Interviewer: The target is an AP2 domain-containing protein from Micromonospora.
Target sequence: MRIERHWWNGDRSLRGRRDVYIRTDGQRWEVEAQTGGIAGRSKLHPCPGRASAEILADAWRGGRPEWREVVA
Binder, a nanobody, numbered straight along the chain: QVQLQESGGGLVQAGGSLRLTCALSERFSNIVELGWFRQPPGKEREFVASLNIVLELTHYTDSVKGRFTISRDNAENTLYLQMNSLKTEDTAVYYCAAKAREYPRDVPRGIYWGQGTQVTVSS
Structures and outcomes alike are computed, not measured: the effect of each mutation is inferred from how favorably a structure prediction model rates the interface.

Interviewer: Step one is E33N, in CDR1. E33 forms a salt bridge with the target's R17, packs on its G37 and I38, and hydrogen-bonds to the backbone of I38. Is E33N predicted to help or hurt?

Designer: Hurts, and by a large margin in the prediction. The binder settles in a different place, where N33 packs on the target's A51 and the old contacts are gone. My inference is that asparagine, having no charge, cannot replace glutamate's pairing with R17. The parent sequence stays as it was.

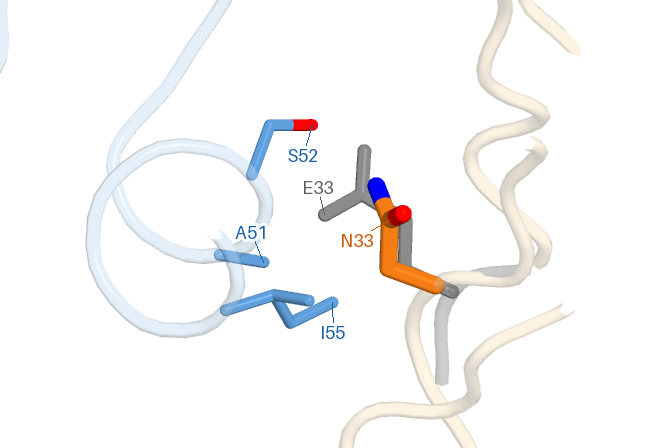
E33N, with the old binder laid onto the new pose, near target residues A51, S52 and I55; old side chain gray, new one orange, target blue. Here and below, any dashes link polar atoms that lie close in one sampled model; only those that persist from model to model count as bonds in the text.

Interviewer: Next is N52D, in CDR2. N52 makes only slight contact with the target's R17. Does the N52D variant hold on to the target more tightly in the model?

Designer: Seemingly yes; predicted binding is better. D52 now forms a salt bridge with R17, and L57 nearby also packs on that arginine, while V54 lets go of the target's V70. The likely reason is charge: an acid facing an arginine gains an attraction that a neutral side chain lacks. N52D joins the parent sequence.

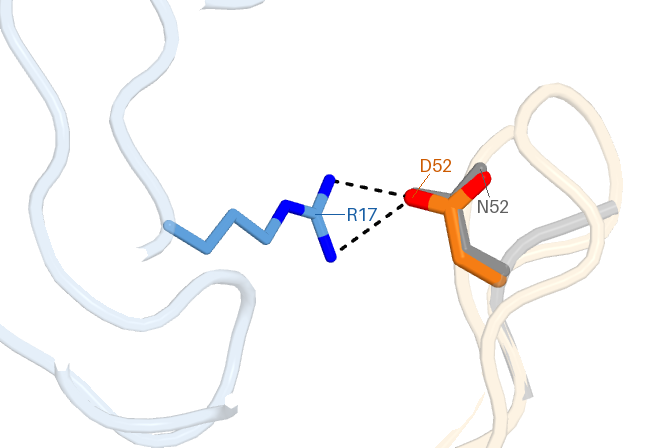
N52D beside the target's R17.

Interviewer: Now a double mutation on that new parent: S50F in CDR2 and R101Y in CDR3. S50 grazes the target's I38, and R101 shares a backbone-to-backbone hydrogen bond with I3. I'm deciding whether to order this variant. Is it predicted to bind better or worse than the parent sequence?

Designer: Worse; predicted binding drops. Yet both new side chains find partners. F50 packs on the target's L14, G37, I38 and A39, and Y101 keeps the backbone bond while packing on I3 and A72. The cost shows at H59, which loses its hydrogen bonds to the backbone of R12 and L14. Perhaps the added bulk disturbs that neighbor, but the pair can't be separated. The parent sequence is unchanged.

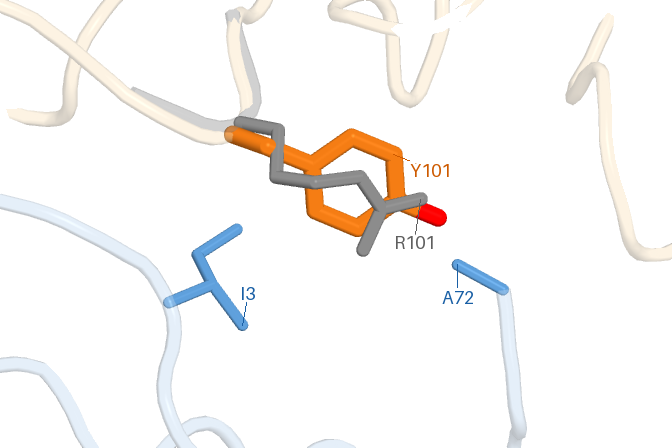
R101Y near the target's I3 and A72.

Interviewer: The next step pairs V32Y with E33M, both in CDR1. V32 lightly touches the target's I3 and Y21; E33 still has its salt bridge to R17, its packing on G37 and I38, and its hydrogen bond to the I38 backbone. Do these mutations help or hurt in the prediction?

Designer: They hurt. Y32 does well on paper, packing on the target's I3 and Y21 and hydrogen-bonding to R23. M33 still packs on G37 and I38, but its salt bridge and hydrogen bond disappear. Methionine is greasy enough for I38 but has no charge to offer R17, which may be the problem. The parent sequence stands.

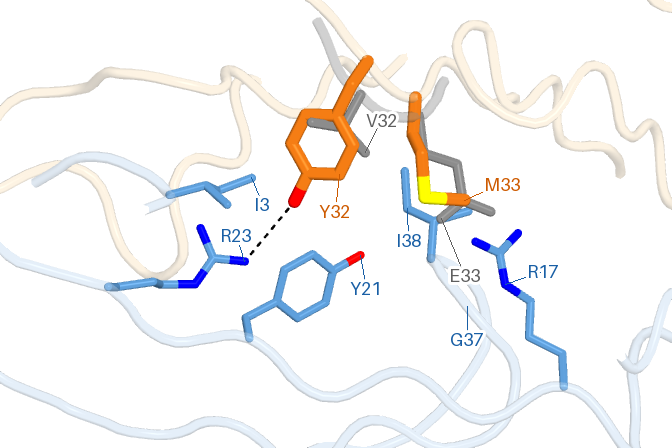
V32Y and E33M among the target's I3, R17, Y21, R23, G37 and I38.

Interviewer: Then L34M in CDR1 with H59D in CDR2. L34 barely meets the target's I38. H59 hydrogen-bonds to the backbone of R12 and L14 and packs on S13 and L14. Does this variant have the tighter predicted grip?

Designer: Seemingly not; its predicted grip loosens a great deal. M34 touches I38 as lightly as before. D59 keeps its hydrogen bond to the L14 backbone and its packing there, but loses the R12 backbone and S13. Aspartate is smaller than histidine, so it plausibly covers less of this stretch. The parent sequence carries on.

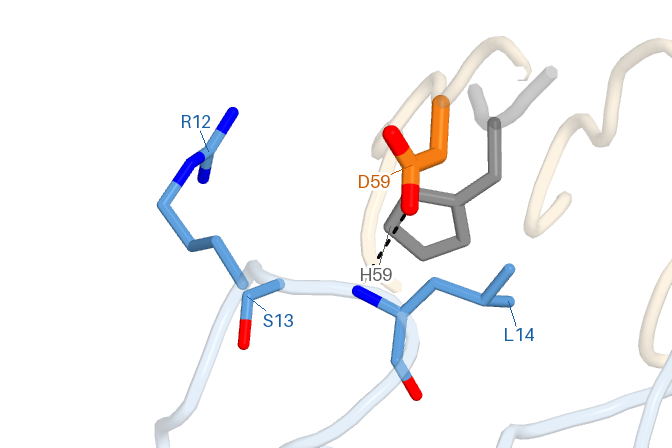
H59D near the target's R12, S13 and L14.

Interviewer: Here E33D comes with L57Q in CDR2. E33 has the contacts we've discussed, and L57 packs on the target's W8, R12 and R17. If I were choosing whether to order this one, is it predicted to be better or worse than the parent sequence?

Designer: Worse, with a large predicted drop. D33 still hydrogen-bonds to the I38 backbone and packs on I38, but its salt bridge to R17 is missing. Q57 keeps W8 and R12 and loses R17. Aspartate has glutamate's charge on a shorter side chain, so it may not reach both partners. L57Q could share the blame. The parent sequence is kept.

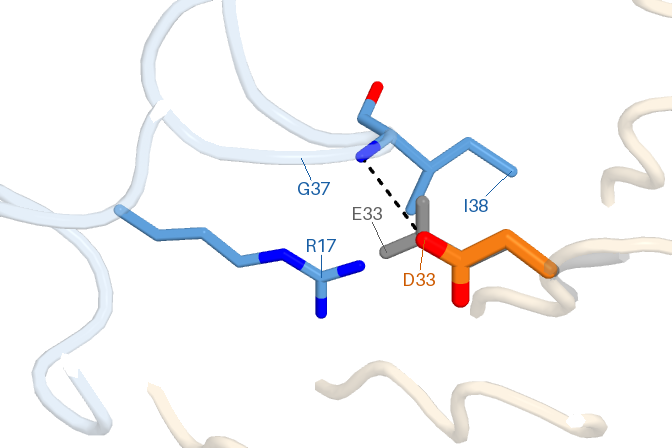
E33D near the target's R17, G37 and I38.

Interviewer: A single mutation now: G35N, at the end of CDR1. G35 just brushes the target's I38. Is it predicted to help or hurt?

Designer: Hurts, severely. The binder is placed differently on the target, with N35 hydrogen-bonding to the target's S52. Glycine has no side chain, so the likeliest explanation is that this spot has little room for one. The parent sequence remains.

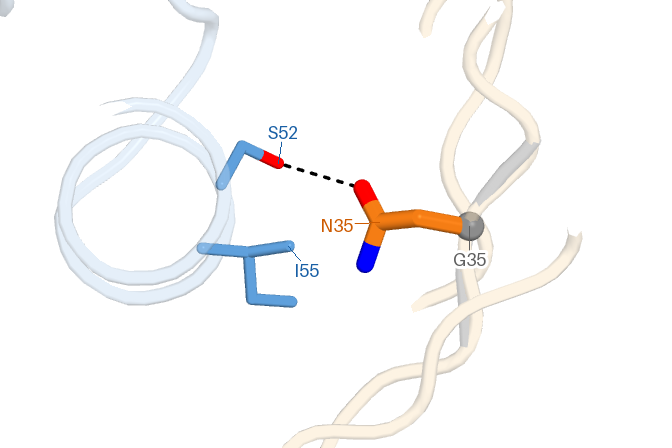
G35N, with the old binder laid onto the new pose, near the target's S52 and I55.

Interviewer: Next, E33H with G110N in CDR3. E33 is still the residue bridging to R17 and bonding to I38, while G110 has slight contact with the target's R23. Does the variant hold on more tightly in the model?

Designer: Seemingly not; its predicted grip is far weaker. H33 manages a hydrogen bond to R17 and packs on I38, but the salt bridge and the bond to the I38 backbone are lost. N110 only grazes the target's E32. Histidine is a poor stand-in for a full negative charge, which may explain part of this; G110N's share is unknown. The parent sequence holds.

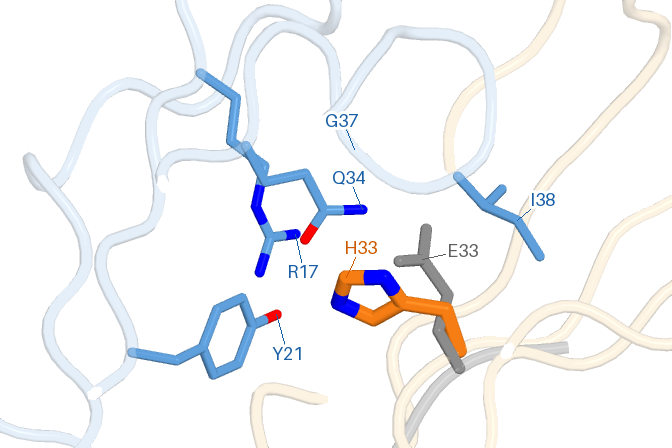
E33H near the target's R17, Y21, Q34, G37 and I38.

Interviewer: E33D returns, this time with L55F in CDR2. L55 packs on the target's W8 and V70, and E33 has its usual contacts. Would you expect this variant to bind better or worse than the parent sequence?

Designer: Worse; predicted binding falls sharply. Here D33 keeps the salt bridge to R17 but loses the hydrogen bond to the I38 backbone and the packing on G37. F55 packs on W8 and V70, just as leucine did. So the charge pair alone doesn't appear to be enough, though L55F may contribute. The parent sequence stays.

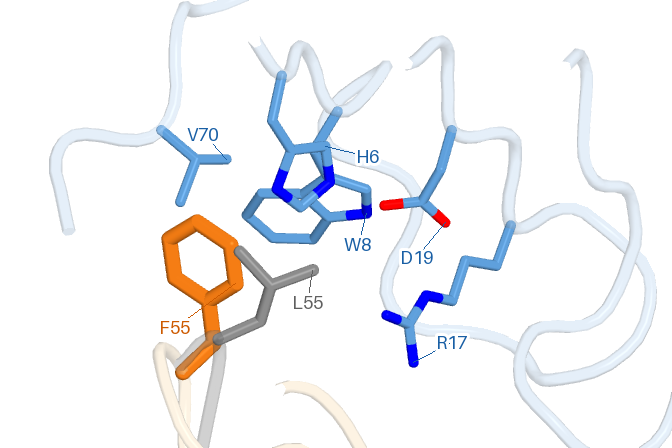
L55F near the target's H6, W8, R17, D19 and V70, from the variant with E33D.

Interviewer: L55F again, now with E33S. The parent's contacts are the same: L55 on W8 and V70, E33 on R17, G37 and I38. Do these mutations help or hurt in the prediction?

Designer: They hurt, again by a lot. F55 packs on W8 and V70 and adds R17, but S33 scarcely reaches I38 and has no link to R17. Serine is small and uncharged, so it likely leaves that arginine with less to pair with. The parent sequence is untouched.

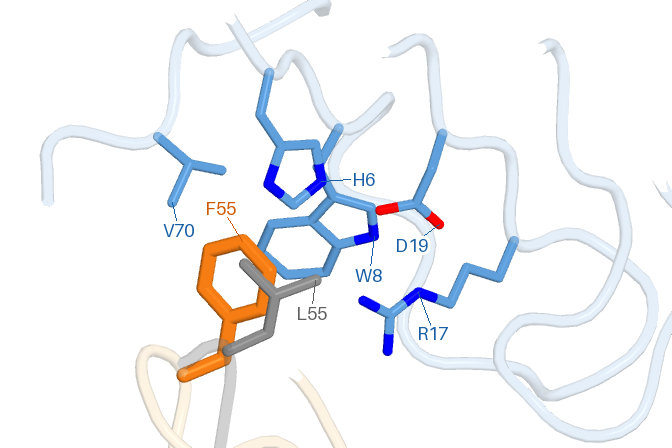
L55F near the target's H6, W8, R17, D19 and V70, from the variant with E33S.

Interviewer: On to R109N, in CDR3, by itself. In the parent sequence R109 packs on the target's L44. Does the R109N variant gain a tighter predicted grip?

Designer: Seemingly not; its predicted grip stays similar. N109 has only faint contact with the target's R23, E32, S42 and L44, and K99 loses a hydrogen bond to Q34. Arginine's packing on L44 probably contributes little. With no clear gain, the parent sequence is retained.

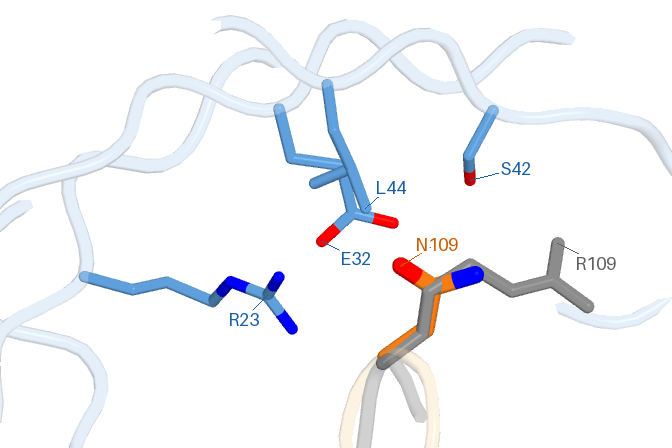
R109N near the target's R23, E32, S42 and L44.

Interviewer: Two CDR2 neighbors change together: E56W and L57Y. E56 offers a hydrogen bond from its own backbone to the target's R12; L57 packs on W8, R12 and R17. I'm weighing whether to order it. Better or worse than the parent sequence, by prediction?

Designer: Worse, and by a wide margin. W56 finds no lasting contact with the target. Y57 packs on W8 and R17 and hydrogen-bonds to R17, but leaves R12. A large aromatic side chain with nothing to pack against is a plausible burden, though the pair hides which mutation matters more. The parent sequence continues.

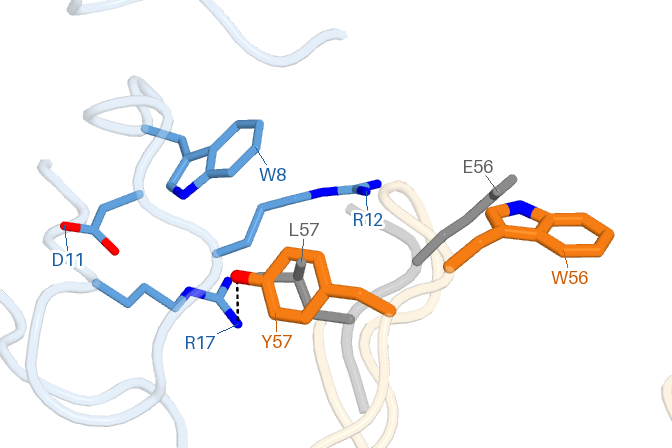
E56W and L57Y near the target's W8, D11, R12 and R17.

Interviewer: Now A100S and G110P, both in CDR3. A100 slightly touches the target's I3, and G110 slightly touches R23. Are they predicted to help or hurt?

Designer: They help; predicted binding improves. S100 hydrogen-bonds to the target's R23 through its backbone, and P110 packs on R23. Nearby, R101 gains a backbone hydrogen bond to R23, and Y103 gains one to E30. E56 loses its bond to R12. Proline offers more surface than glycine, which fits the new packing, but the two mutations share the credit. Both enter the parent sequence.

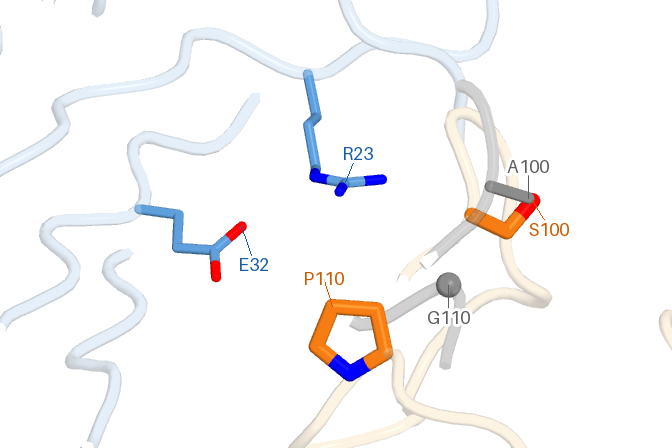
A100S and G110P near the target's R23 and E32.

Interviewer: This step puts the glycine back, P110G, and adds E102N in CDR3. E102 packs on the target's R2 and forms a salt bridge with it; P110 packs on R23. Does the variant hold the target more tightly in the model?

Designer: Seemingly not; its predicted grip loosens. N102 only skims M1 and R2, and G110 has no steady partner. The backbone bond from S100 to R23 goes too. Losing the negative charge opposite R2 is a reasonable explanation, but so is losing the proline. The parent sequence keeps E102 and P110.

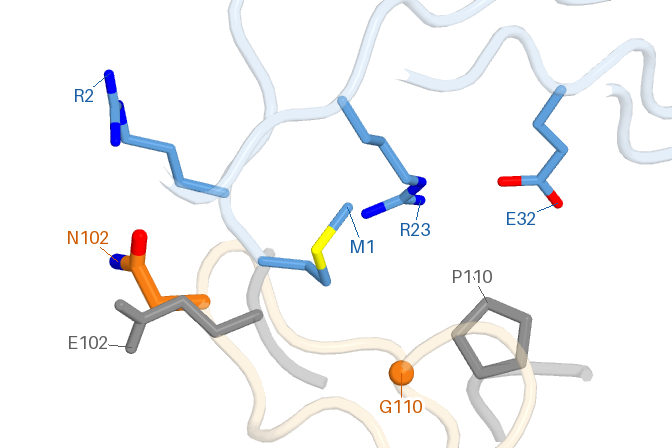
E102N and P110G near the target's M1, R2, R23 and E32.

Interviewer: L57E with K99V is next. L57 packs on the target's W8, R12 and R17. K99, in CDR3, packs on Y21 and Q34 and forms a salt bridge with E32, despite sitting near the like-charged R23. Is this variant expected to bind better or worse than the parent sequence?

Designer: Worse; predicted binding drops heavily. E57 gains a salt bridge with R12 and still packs on W8. V99 shifts to packing on I38 and gives up Y21, Q34 and E32. Valine cannot pair with an acid, so E32 probably loses a useful partner, but L57E isn't cleared of blame. The parent sequence stays put.

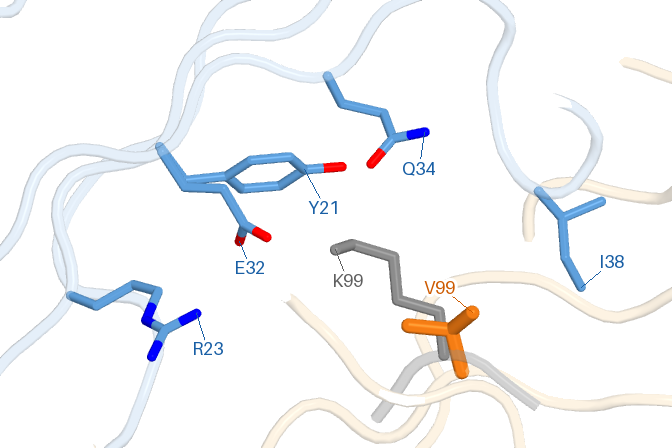
K99V near the target's Y21, R23, E32, Q34 and I38.

Interviewer: Then L34A in CDR1 and D106E in CDR3. L34 barely meets the target's I38, and D106 barely meets R28. Do they help or hurt, as predicted?

Designer: They help. Neither new side chain explains it: A34 touches I38 just as lightly, and E106 has no steady contact. Elsewhere, framework residue F37 now packs on I38 and P110 on L44, while E33 loses G37 and L57 loses R17. These contacts don't clearly account for the gain, and the mutations can't be separated. Both join the parent sequence.

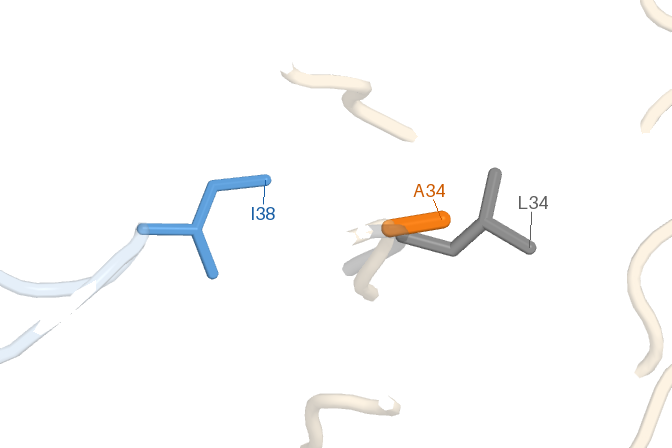
L34A near the target's I38.

Interviewer: Now H59T, with A97Y in CDR3. H59 hydrogen-bonds to the backbone of R12 and L14 and packs on S13 and L14; A97 slightly touches I38. Does this variant have a tighter predicted grip?

Designer: Seemingly not; its predicted grip loosens drastically. The model finds no placement it trusts, so new contacts can't be read. Threonine is smaller than histidine and may not span the same stretch, but the much larger Y97 could equally be at fault. The parent sequence survives.

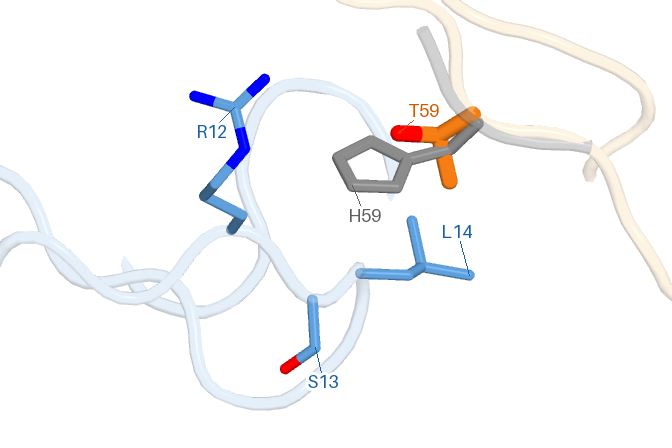
H59T, with the variant laid onto the earlier design's pose, near the target's R12, S13 and L14.

Interviewer: N30P is a single mutation in CDR1, where N30 has only slight contact with the target's R2. Suppose I'm deciding whether to order it: better or worse than the parent sequence?

Designer: Worse, with a large predicted drop. P30 has no steady contact. F37 loses I38, V54 loses A72 and L57 loses W8, yet E33 regains G37, L57 regains R17 and K99 gains a hydrogen bond to Q34. That mix doesn't explain so big a fall. Proline's rigid backbone may not suit this loop, but that is only a guess. The parent sequence is unchanged.

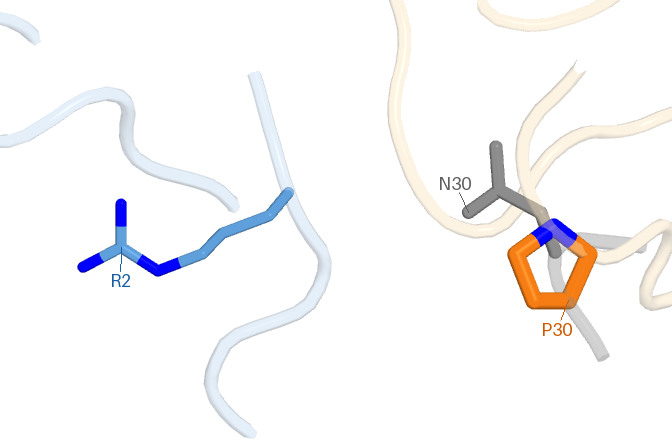
N30P near the target's R2.

Interviewer: L55F appears once more, with Y103R in CDR3. L55 packs on the target's W8 and V70. Y103 shares a backbone-to-backbone hydrogen bond with M1, packs on M1 and R23, and hydrogen-bonds to E30. Do the mutations help or hurt in the prediction?

Designer: They hurt. R103 keeps the M1 contacts and forms a salt bridge with E30, but no longer packs on R23. F55 again matches leucine's contacts, while E33 loses its salt bridge to R17. Arginine lacks tyrosine's aromatic ring, which may matter beside R23. The parent sequence stays.

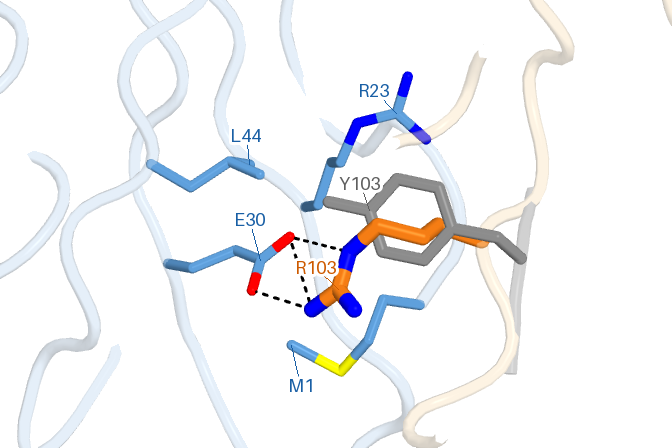
Y103R near the target's M1, R23, E30 and L44.

Interviewer: So which sequence comes out on top overall?

Designer: The parent sequence carrying N52D, A100S, G110P, L34A and D106E. It is predicted to bind far better than the starting design.
Best predicted design: QVQLQESGGGLVQAGGSLRLTCALSERFSNIVEAGWFRQPPGKEREFVASLDIVLELTHYTDSVKGRFTISRDNAENTLYLQMNSLKTEDTAVYYCAAKSREYPREVPRPIYWGQGTQVTVSS

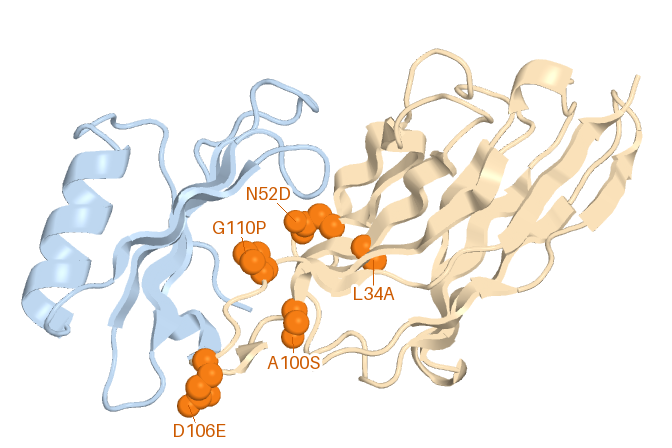
The whole complex, target pale blue and binder pale orange, with side chains that differ from the start shown as orange spheres.

Interviewer: What does this target want from a binder?

Designer: The predictions favor negative charge facing the target's R17. D52 supplies it, and so does E33, which also reaches I38. Every replacement tried at 33 (N, M, D, H, S) falls short, though only E33N was tested alone. E102 opposite R2 and K99 opposite E32 look worth keeping for the same charge logic, with less certainty, because their replacements came with other mutations.

Greasy side chains suit the rest. F37 and F47 cover I38, A39 and L14, while L55 and L57 cover W8 and its surroundings. No variant with L55 or L57 replaced does better, but none isolates either residue. H59 seems valuable along R12 to L14, and Y103 along M1, R23 and E30, with the same caveat. Proline at 110 is favored alongside S100, where it can pack on R23 or L44.

What to avoid: a side chain at G35 and proline at 30, both clearly unfavorable alone. R109 looks tolerant, at least of asparagine. And extra contacts are no guarantee: F50, Y32 and E57 all gain partners in variants that are predicted to bind worse.